# Fitting a nanobody to a β-sheet face of a Paenibacillus metallophosphoesterase

This site on the Paenibacillus metallophosphoesterase posed a mixed chemical problem. Its strands displayed greasy side chains among polar groups, and a binder that covers such a surface must make up for the hydrogen bonds to water it displaces.

Target sequence: MNMTQPIQEQDRFVQKEGHLVSDMGGEKVMMSIQSGRYYNLGSTGGHIWELIAEERTLAELVDALASEYEIEPEICRVQVVQFLEHLTREGLINVTRGA

Starting nanobody: ELQLVESGGGLVQAGGSLTVSCAASGRISRYVHMAWSRQAPGKERELVAGIDTDGRTLYADTVKGRFTISRDNAKNTLYLQMNSLKPEDTAMYYCAAVRIAIRSFGELYVYWGQGTQVTVSG

Backbone model:
Amino acid sequence: MNMTQPIQEQDRFVQKEGHLVSDMGGEKVMMSIQSGRYYNLGSTGGHIWELIAEERTLAELVDALASEYEIEPEICRVQVVQFLEHLTREGLINVTRGA
Amino acid sequence: ELQLVESGGGLVQAGGSLTVSCAASGRISRYVHMAWSRQAPGKERELVAGIDTDGRTLYADTVKGRFTISRDNAKNTLYLQMNSLKPEDTAMYYCAAVRIAIRSFGELYVYWGQGTQVTVSG
Repeated sequence: MNMTQPIQEQDRFVQKEGHLVSDMGGEKVMMSIQSGRYYNLGSTGGHIWELIAEERTLAELVDALASEYEIEPEICRVQVVQFLEHLTREGLINVTRGA
Repeated sequence: ELQLVESGGGLVQAGGSLTVSCAASGRISRYVHMAWSRQAPGKERELVAGIDTDGRTLYADTVKGRFTISRDNAKNTLYLQMNSLKPEDTAMYYCAAVRIAIRSFGELYVYWGQGTQVTVSG
């Protein structure tokens, strides 16, 4: 499965192992053994990261975040998809396509 | 500006132990992560071990159970205890410290030392 196909509502996402994620000033900073790199996930990205400690669908992520931040769900979806695509490109998460 | 100076490298026989140290010029408690990386001849640098401000640690699979990262905030020193050393552990070992940039809206600054050589014979 590659990421040239658009992320869909039933696709599932979960953290890979091999990362140390720490809070600093309300933002999450990641050290990844697998990539050998450091990432600032920020505050919202850190929240997404926390949610995918267990496998979640895109739909579940959008529902949780749109409710939390009182933001229009479709706007939230675009931002969540962009962040998940970034995590996928960096090899930081596992993606399972739905159906 | 943080300065990091590694020491304690040397020649050791396979199966032996060695501790390398990283002395910092400033308070290491201010850094969200500190880490050891290594670079063997002809290979890319790889992250070996990391530690955060809460003492949580992370290790590469190639060193789990053999290496231990630790830090002493009072001495501003990071340590890597290396046991059961193998010839493939031969590398230059680098200390790193990571923080969020105060003036760059959450950008990361990574500070590196100059490294200390560990050579495992046999």

Numbering runs sequentially along each chain and follows no antibody scheme. All structures and binding effects here came from computation, not experiment.

## Gly50Tyr

The prediction classed Gly50Tyr as strongly affinity-reducing. Gly50, in the binder's CDR2, had only grazed target Leu20 and Met31, and the variant could not be placed reliably. There was probably no room for a large ring so close to the target's sheet.

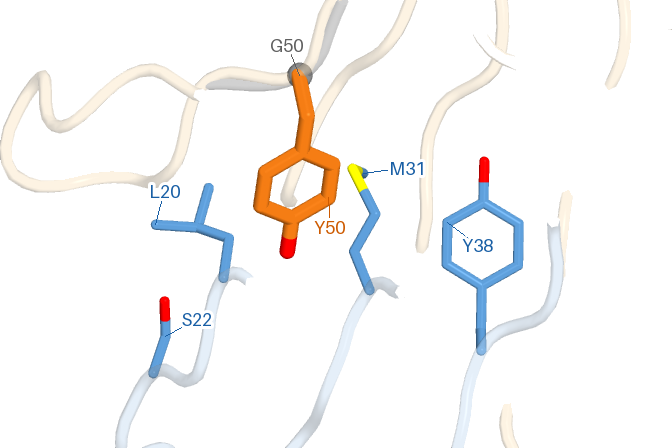
Gly50Tyr overlaid on the earlier pose, with the old residue in gray, the new in orange, and target Leu20, Ser22, Met31 and Tyr38 in blue. Dashes in these pictures mark polar contacts in a single prediction; the description keeps to bonds found in a majority of the models.

## Arg30Lys, Arg56Asp and Leu58Tyr

For predicted binding, Arg30Lys, Arg56Asp and Leu58Tyr together were highly detrimental. In CDR1, Arg30 had merely brushed target Met24. In CDR2, Arg56 had hydrogen-bonded to target Ser22 and the Val21 backbone, while Leu58 lay against target Gly18, His19, Leu20 and Ile33. Disturbing these CDR2 contacts was a plausible cause, but no dependable pose emerged to check it.

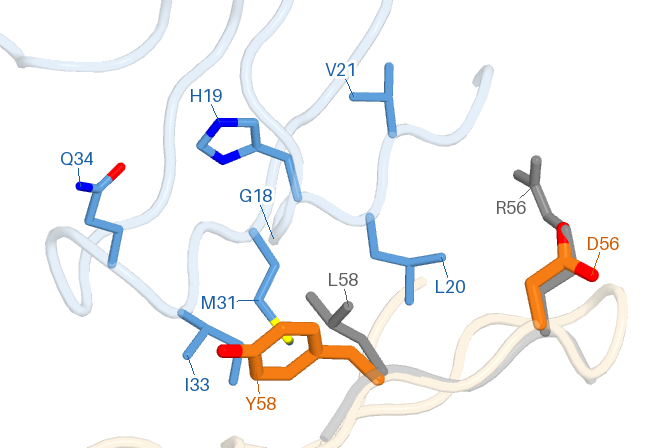
Leu58Tyr and Arg56Asp overlaid on the earlier pose, near target Gly18, His19, Leu20, Val21 and Ile33.

## His33Phe

With His33Phe, predicted binding improved greatly, and the variant became the running best. This CDR1 histidine had sat among target Leu20, Val29, Met30 and Met31, hydrogen-bonding to Ser22 and the Leu20 backbone. Phenylalanine gave up both bonds, kept the packing and also reached target Tyr38. In such greasy surroundings, a nonpolar ring was apparently worth more than the hydrogen bonds.

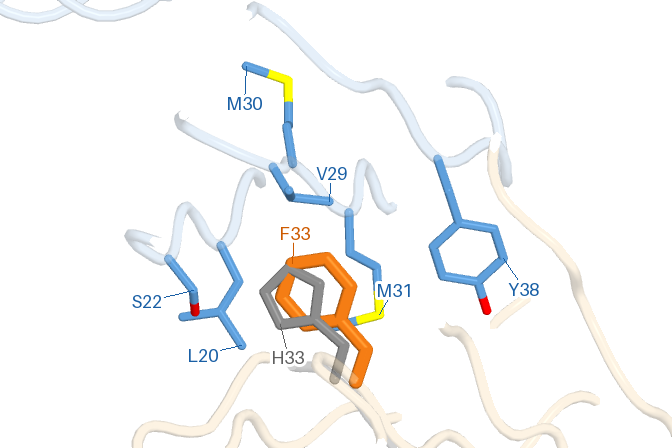
His33Phe among target Leu20, Ser22, Val29, Met30, Met31 and Tyr38.

## Gly50Ala and Leu108Asp

Gly50Ala with Leu108Asp was predicted to be very unfavorable for binding. Ala50 made the same marginal contacts as glycine. Leu108, in CDR3, had rested against target Val29, Tyr38, Tyr39 and Asn40, whereas aspartate made only a backbone hydrogen bond to Tyr38. Replacing hydrophobic packing with a charge likely cost the most, though alanine may have contributed.

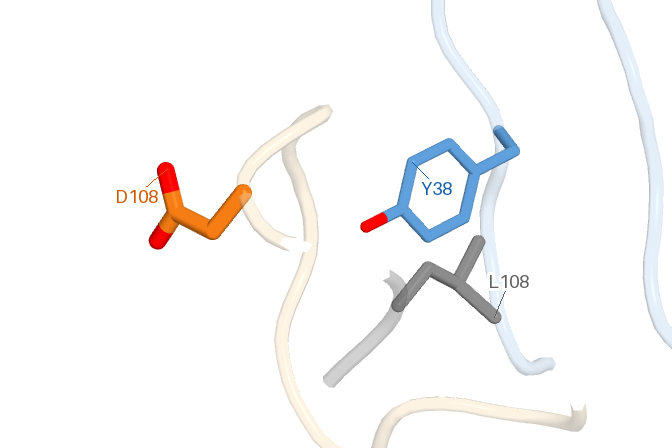
Leu108Asp beside target Tyr38, with the old binder overlaid on the new pose.

## Ile100Leu and Phe105Tyr

The affinity of the Ile100Leu and Phe105Tyr variant was estimated to be higher than that of the running best, so both CDR3 changes were kept. Ile100 had packed against target Met24 and Val29, while leucine only skimmed Met24, Glu27 and Asn40. Binder position 105 went from brushing target Glu27 to having no stable partner. These contacts did not explain the gain.

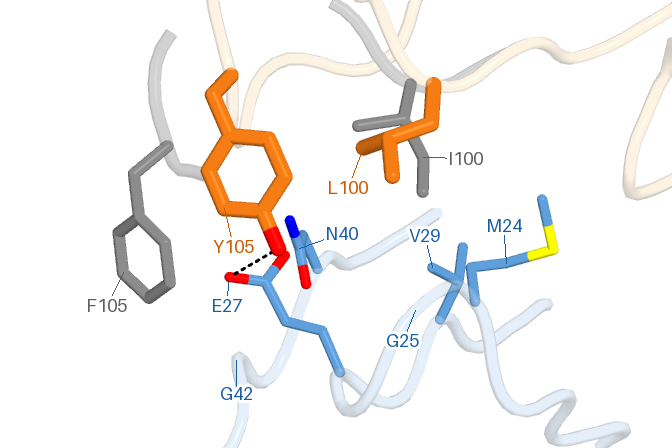
Ile100Leu and Phe105Tyr near target Met24, Glu27, Val29 and Asn40.

## Ser104Gly, Tyr105Phe and Val110Pro

Ser104Gly, Tyr105Phe and Val110Pro were jointly computed to be affinity-enhancing and were carried forward. CDR3 positions 104 and 105 had lacked lasting contacts. Now the Gly104 backbone hydrogen-bonded to target Glu27 and Asn40, and Phe105 settled against target Leu41 and the helical Phe83 and His86. Pro110 lay on target Tyr38, as valine had.

Nearby, binder Ile102 gained a backbone hydrogen bond to target Asn40, and binder Glu107 met target Arg37. Phe105 had not reached the helix in the starting design, so flexible glycine, rigid proline or both probably reshaped the loop.

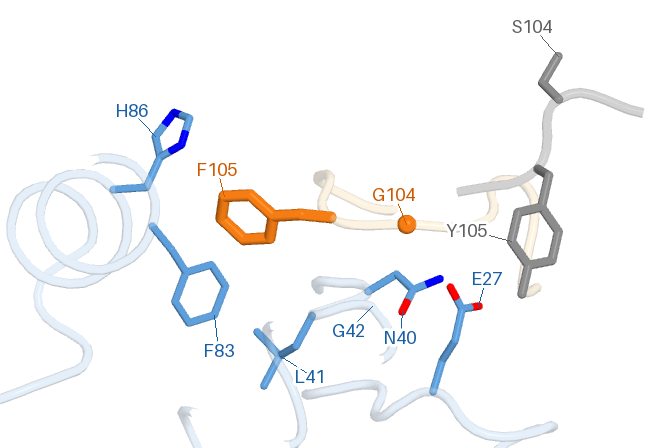
Tyr105Phe and Ser104Gly near target Glu27, Asn40, Leu41, Phe83 and His86, with the old binder overlaid on the new pose.

## Arg56Asp

As far as modelled binding went, Arg56Asp was neutral, and it was not kept. By now this CDR2 arginine only grazed target Leu20 and Val21, and aspartate grazed Leu20. The position seemed peripheral enough in this background to accept a charge reversal.

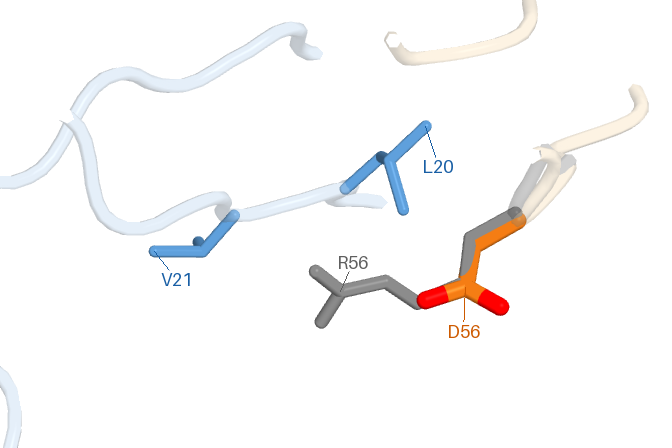
Arg56Asp beside target Leu20 and Val21.

## Ile102Val, Phe105Leu and Gly106Asn

With Ile102Val, Phe105Leu and Gly106Asn, predicted binding weakened sharply. Leu105 failed to reach target Leu41, Phe83 and His86, and binder positions 102 and 106 both lost their backbone hydrogen bonds to target Asn40. The CDR3 tip appeared to have come loose, although no single change could be blamed.

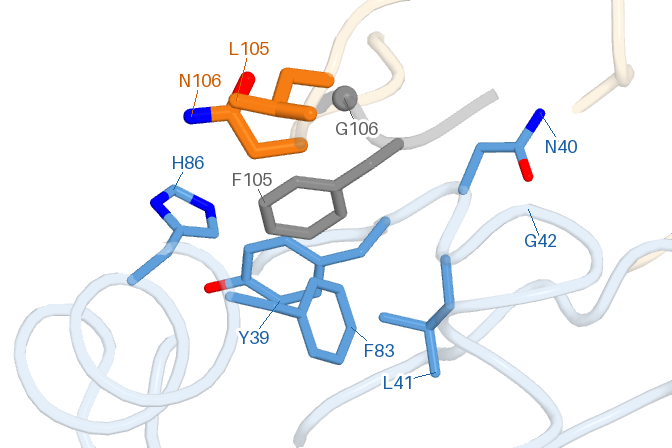
Phe105Leu and Gly106Asn near target Tyr39, Asn40, Leu41, Phe83 and His86.

## Thr57Pro, Arg103Ser and Gly104Ser

Thr57Pro, Arg103Ser and Gly104Ser were very unfavorable for computed binding. Binder positions 57 and 103 kept their faint contacts, while Ser104 held the backbone bond to target Asn40 but lost the one to Glu27. The loop may have needed backbone angles that suit glycine, or proline may have strained CDR2.

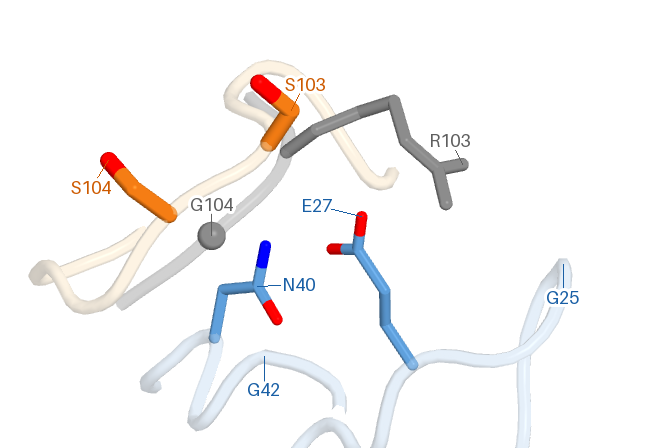
Gly104Ser and Arg103Ser near target Gly25, Glu27, Asn40 and Gly42.

## Val32Ala, Ile102Ser and Gly104Ser

The Val32Ala, Ile102Ser and Gly104Ser variant had an estimated affinity far below that of the running best. Ala32 in CDR1 still touched target Met24 and Val29, and Ser102 retained the backbone bond to target Asn40. Ser104, however, lost the bonds to both target Glu27 and Asn40. That again suggested a role for the glycine, without isolating it.

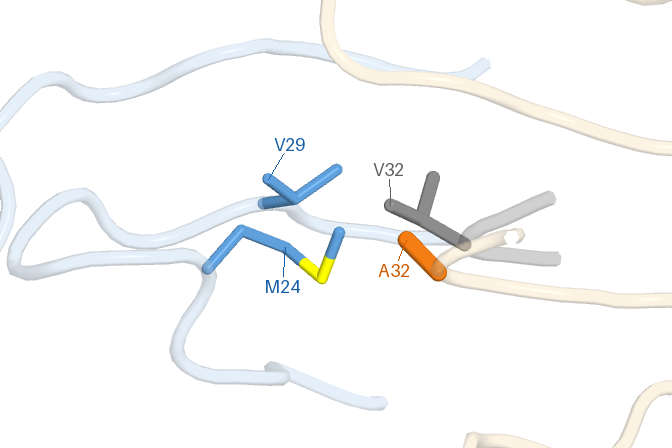
Val32Ala against target Met24 and Val29.

## Phe33Trp

Phe33Trp was predicted to be affinity-reducing. Tryptophan kept the packing against target Leu20, Met30, Met31 and Tyr38 but lost Val29. Binder Arg56 regained hydrogen bonds, which did not make up the difference. The larger indole presumably fitted this patch less well than a phenyl ring.

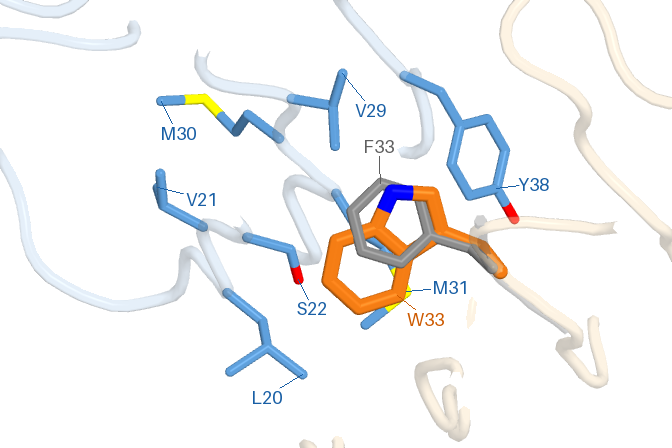
Phe33Trp among target Leu20, Val29, Met30, Met31 and Tyr38.

## Tyr59Asp

For predicted binding, Tyr59Asp was neutral, and the running best kept its tyrosine. Either residue at this CDR2 position made only glancing contact with target Ile33, so there was probably little to gain or lose.

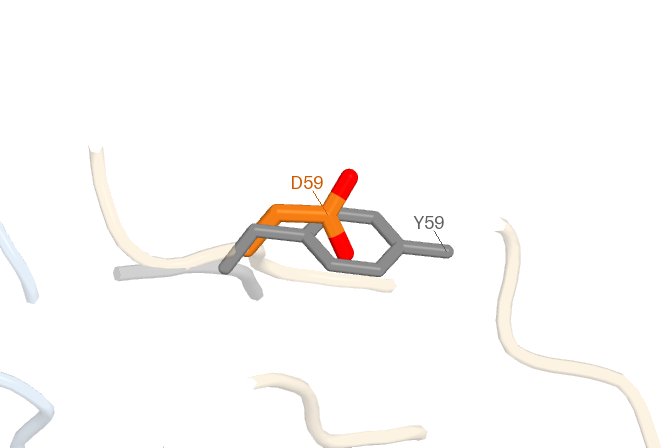
Tyr59Asp, with no target residue near enough to be drawn.

## Phe33Met, Ile102Tyr and Arg103Asn

With Phe33Met, Ile102Tyr and Arg103Asn, modelled binding weakened. Met33 covered much of the same patch, gaining target Val21 but losing Tyr38. Tyr102 leaned on target Glu27 and gave up the backbone bond to Asn40, while Asn103 stayed marginal. Either the missing CDR1 ring or the disturbed CDR3 bonding could have been responsible.

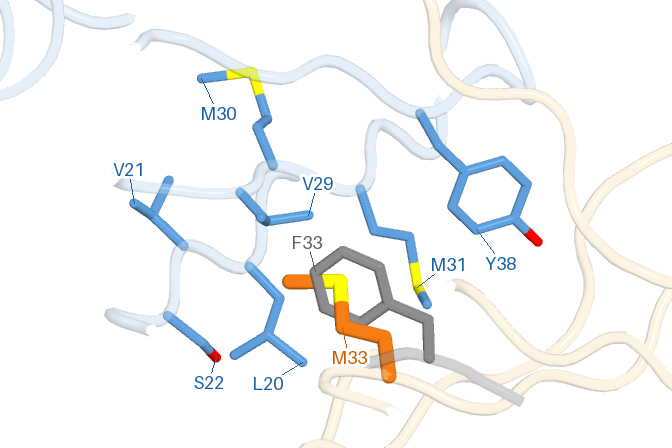
Phe33Met among target Leu20, Val21, Val29, Met30, Met31 and Tyr38.

## Tyr59Arg and Leu108Arg

Tyr59Arg with Leu108Arg was computed to be highly unfavorable for binding. Binder position 59 remained at the fringe. Leu108 had paired backbones with target Tyr38 and packed along Tyr38, Tyr39 and Asn40, but arginine lay against target Arg37 instead. Lost packing and repulsion between the positive charges were the likely causes.

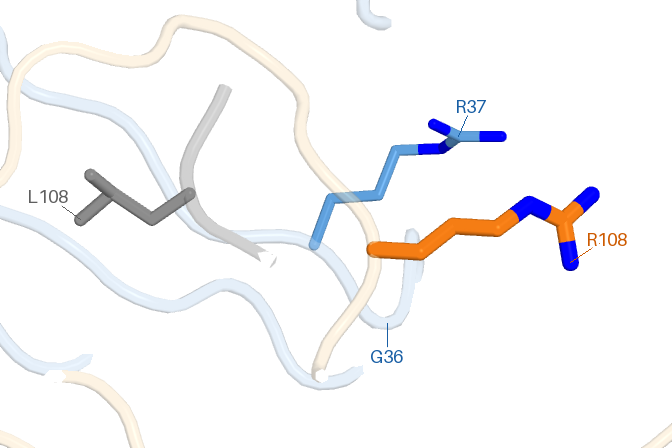
Leu108Arg near target Gly36 and Arg37, with the old binder overlaid on the new pose.

## Leu58Thr and Phe105Asn

The affinity of the Leu58Thr and Phe105Asn variant was estimated to be much lower than that of the running best. The shorter Thr58 held on to target Leu20 and Ile33 but lost Gly18, His19 and Met31. Asn105 left target Leu41, Phe83 and His86 altogether. Both changes removed nonpolar contact, so both may have mattered.

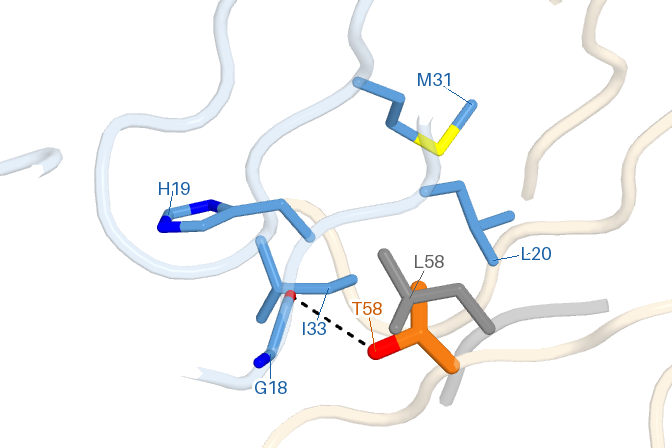
Leu58Thr near target Gly18, His19, Leu20, Met31 and Ile33.

## Phe105Tyr, Tyr109Glu and Pro110Val

The prediction classed Phe105Tyr, Tyr109Glu and Pro110Val together as affinity-reducing. Binder position 109 had no lasting contact before or after, and Val110 still rested on target Tyr38. Tyr105 lost the helix contacts, and the loop's bonds from Ile102 to target Asn40 and from Gly104 to target Glu27 disappeared. The added hydroxyl or the loss of proline's rigidity may have unseated the loop.

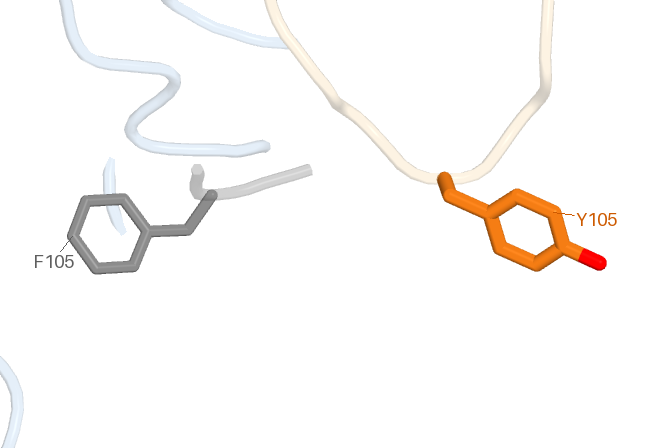
Phe105Tyr with the old binder overlaid on the new pose and no target residue near enough to be drawn.

## What this target wants from a binder

The best design overall was the Ser104Gly, Tyr105Phe and Val110Pro variant, predicted to bind far better than the start. Its net changes were His33Phe, Ile100Leu, Ser104Gly and Val110Pro.

Final nanobody: ELQLVESGGGLVQAGGSLTVSCAASGRISRYVFMAWSRQAPGKERELVAGIDTDGRTLYADTVKGRFTISRDNAKNTLYLQMNSLKPEDTAMYYCAAVRLAIRGFGELYPYWGQGTQVTVSG

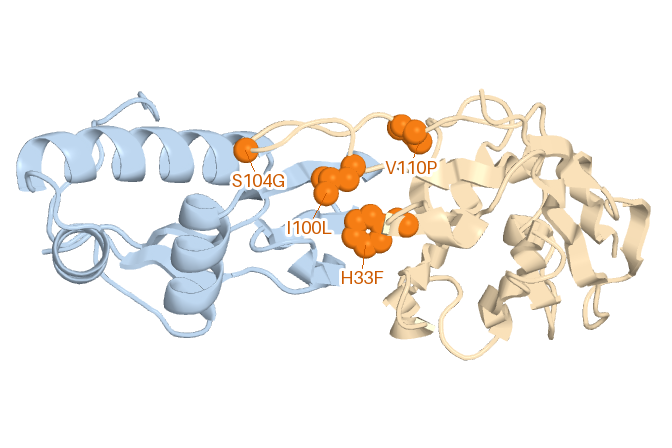
The final complex, with the target in pale blue, the binder in pale orange and side chains that differ from the start as orange spheres.

The predictions favored well-fitted nonpolar side chains across the sheet. The clearest case was binder position 33, where phenylalanine beat both histidine and tryptophan against target Leu20, Val29, Met30, Met31 and Tyr38. Combined changes also pointed to leucine at binder position 58, over target Leu20 and Ile33, and at 108, along target Tyr38 to Asn40.

In CDR3, they favored a loop whose backbone bonded to target Glu27 and Asn40 while presenting Phe105 to target Leu41, Phe83 and His86. Binder Gly104, Gly106 and Pro110 accompanied that shape, though none was tested alone.

Binder positions 56 and 59 tolerated aspartate in the final background. The predictions argued against bulk at position 50 and, less directly, against either charge at 108, serine at 104 and small polar replacements at 58 or 105.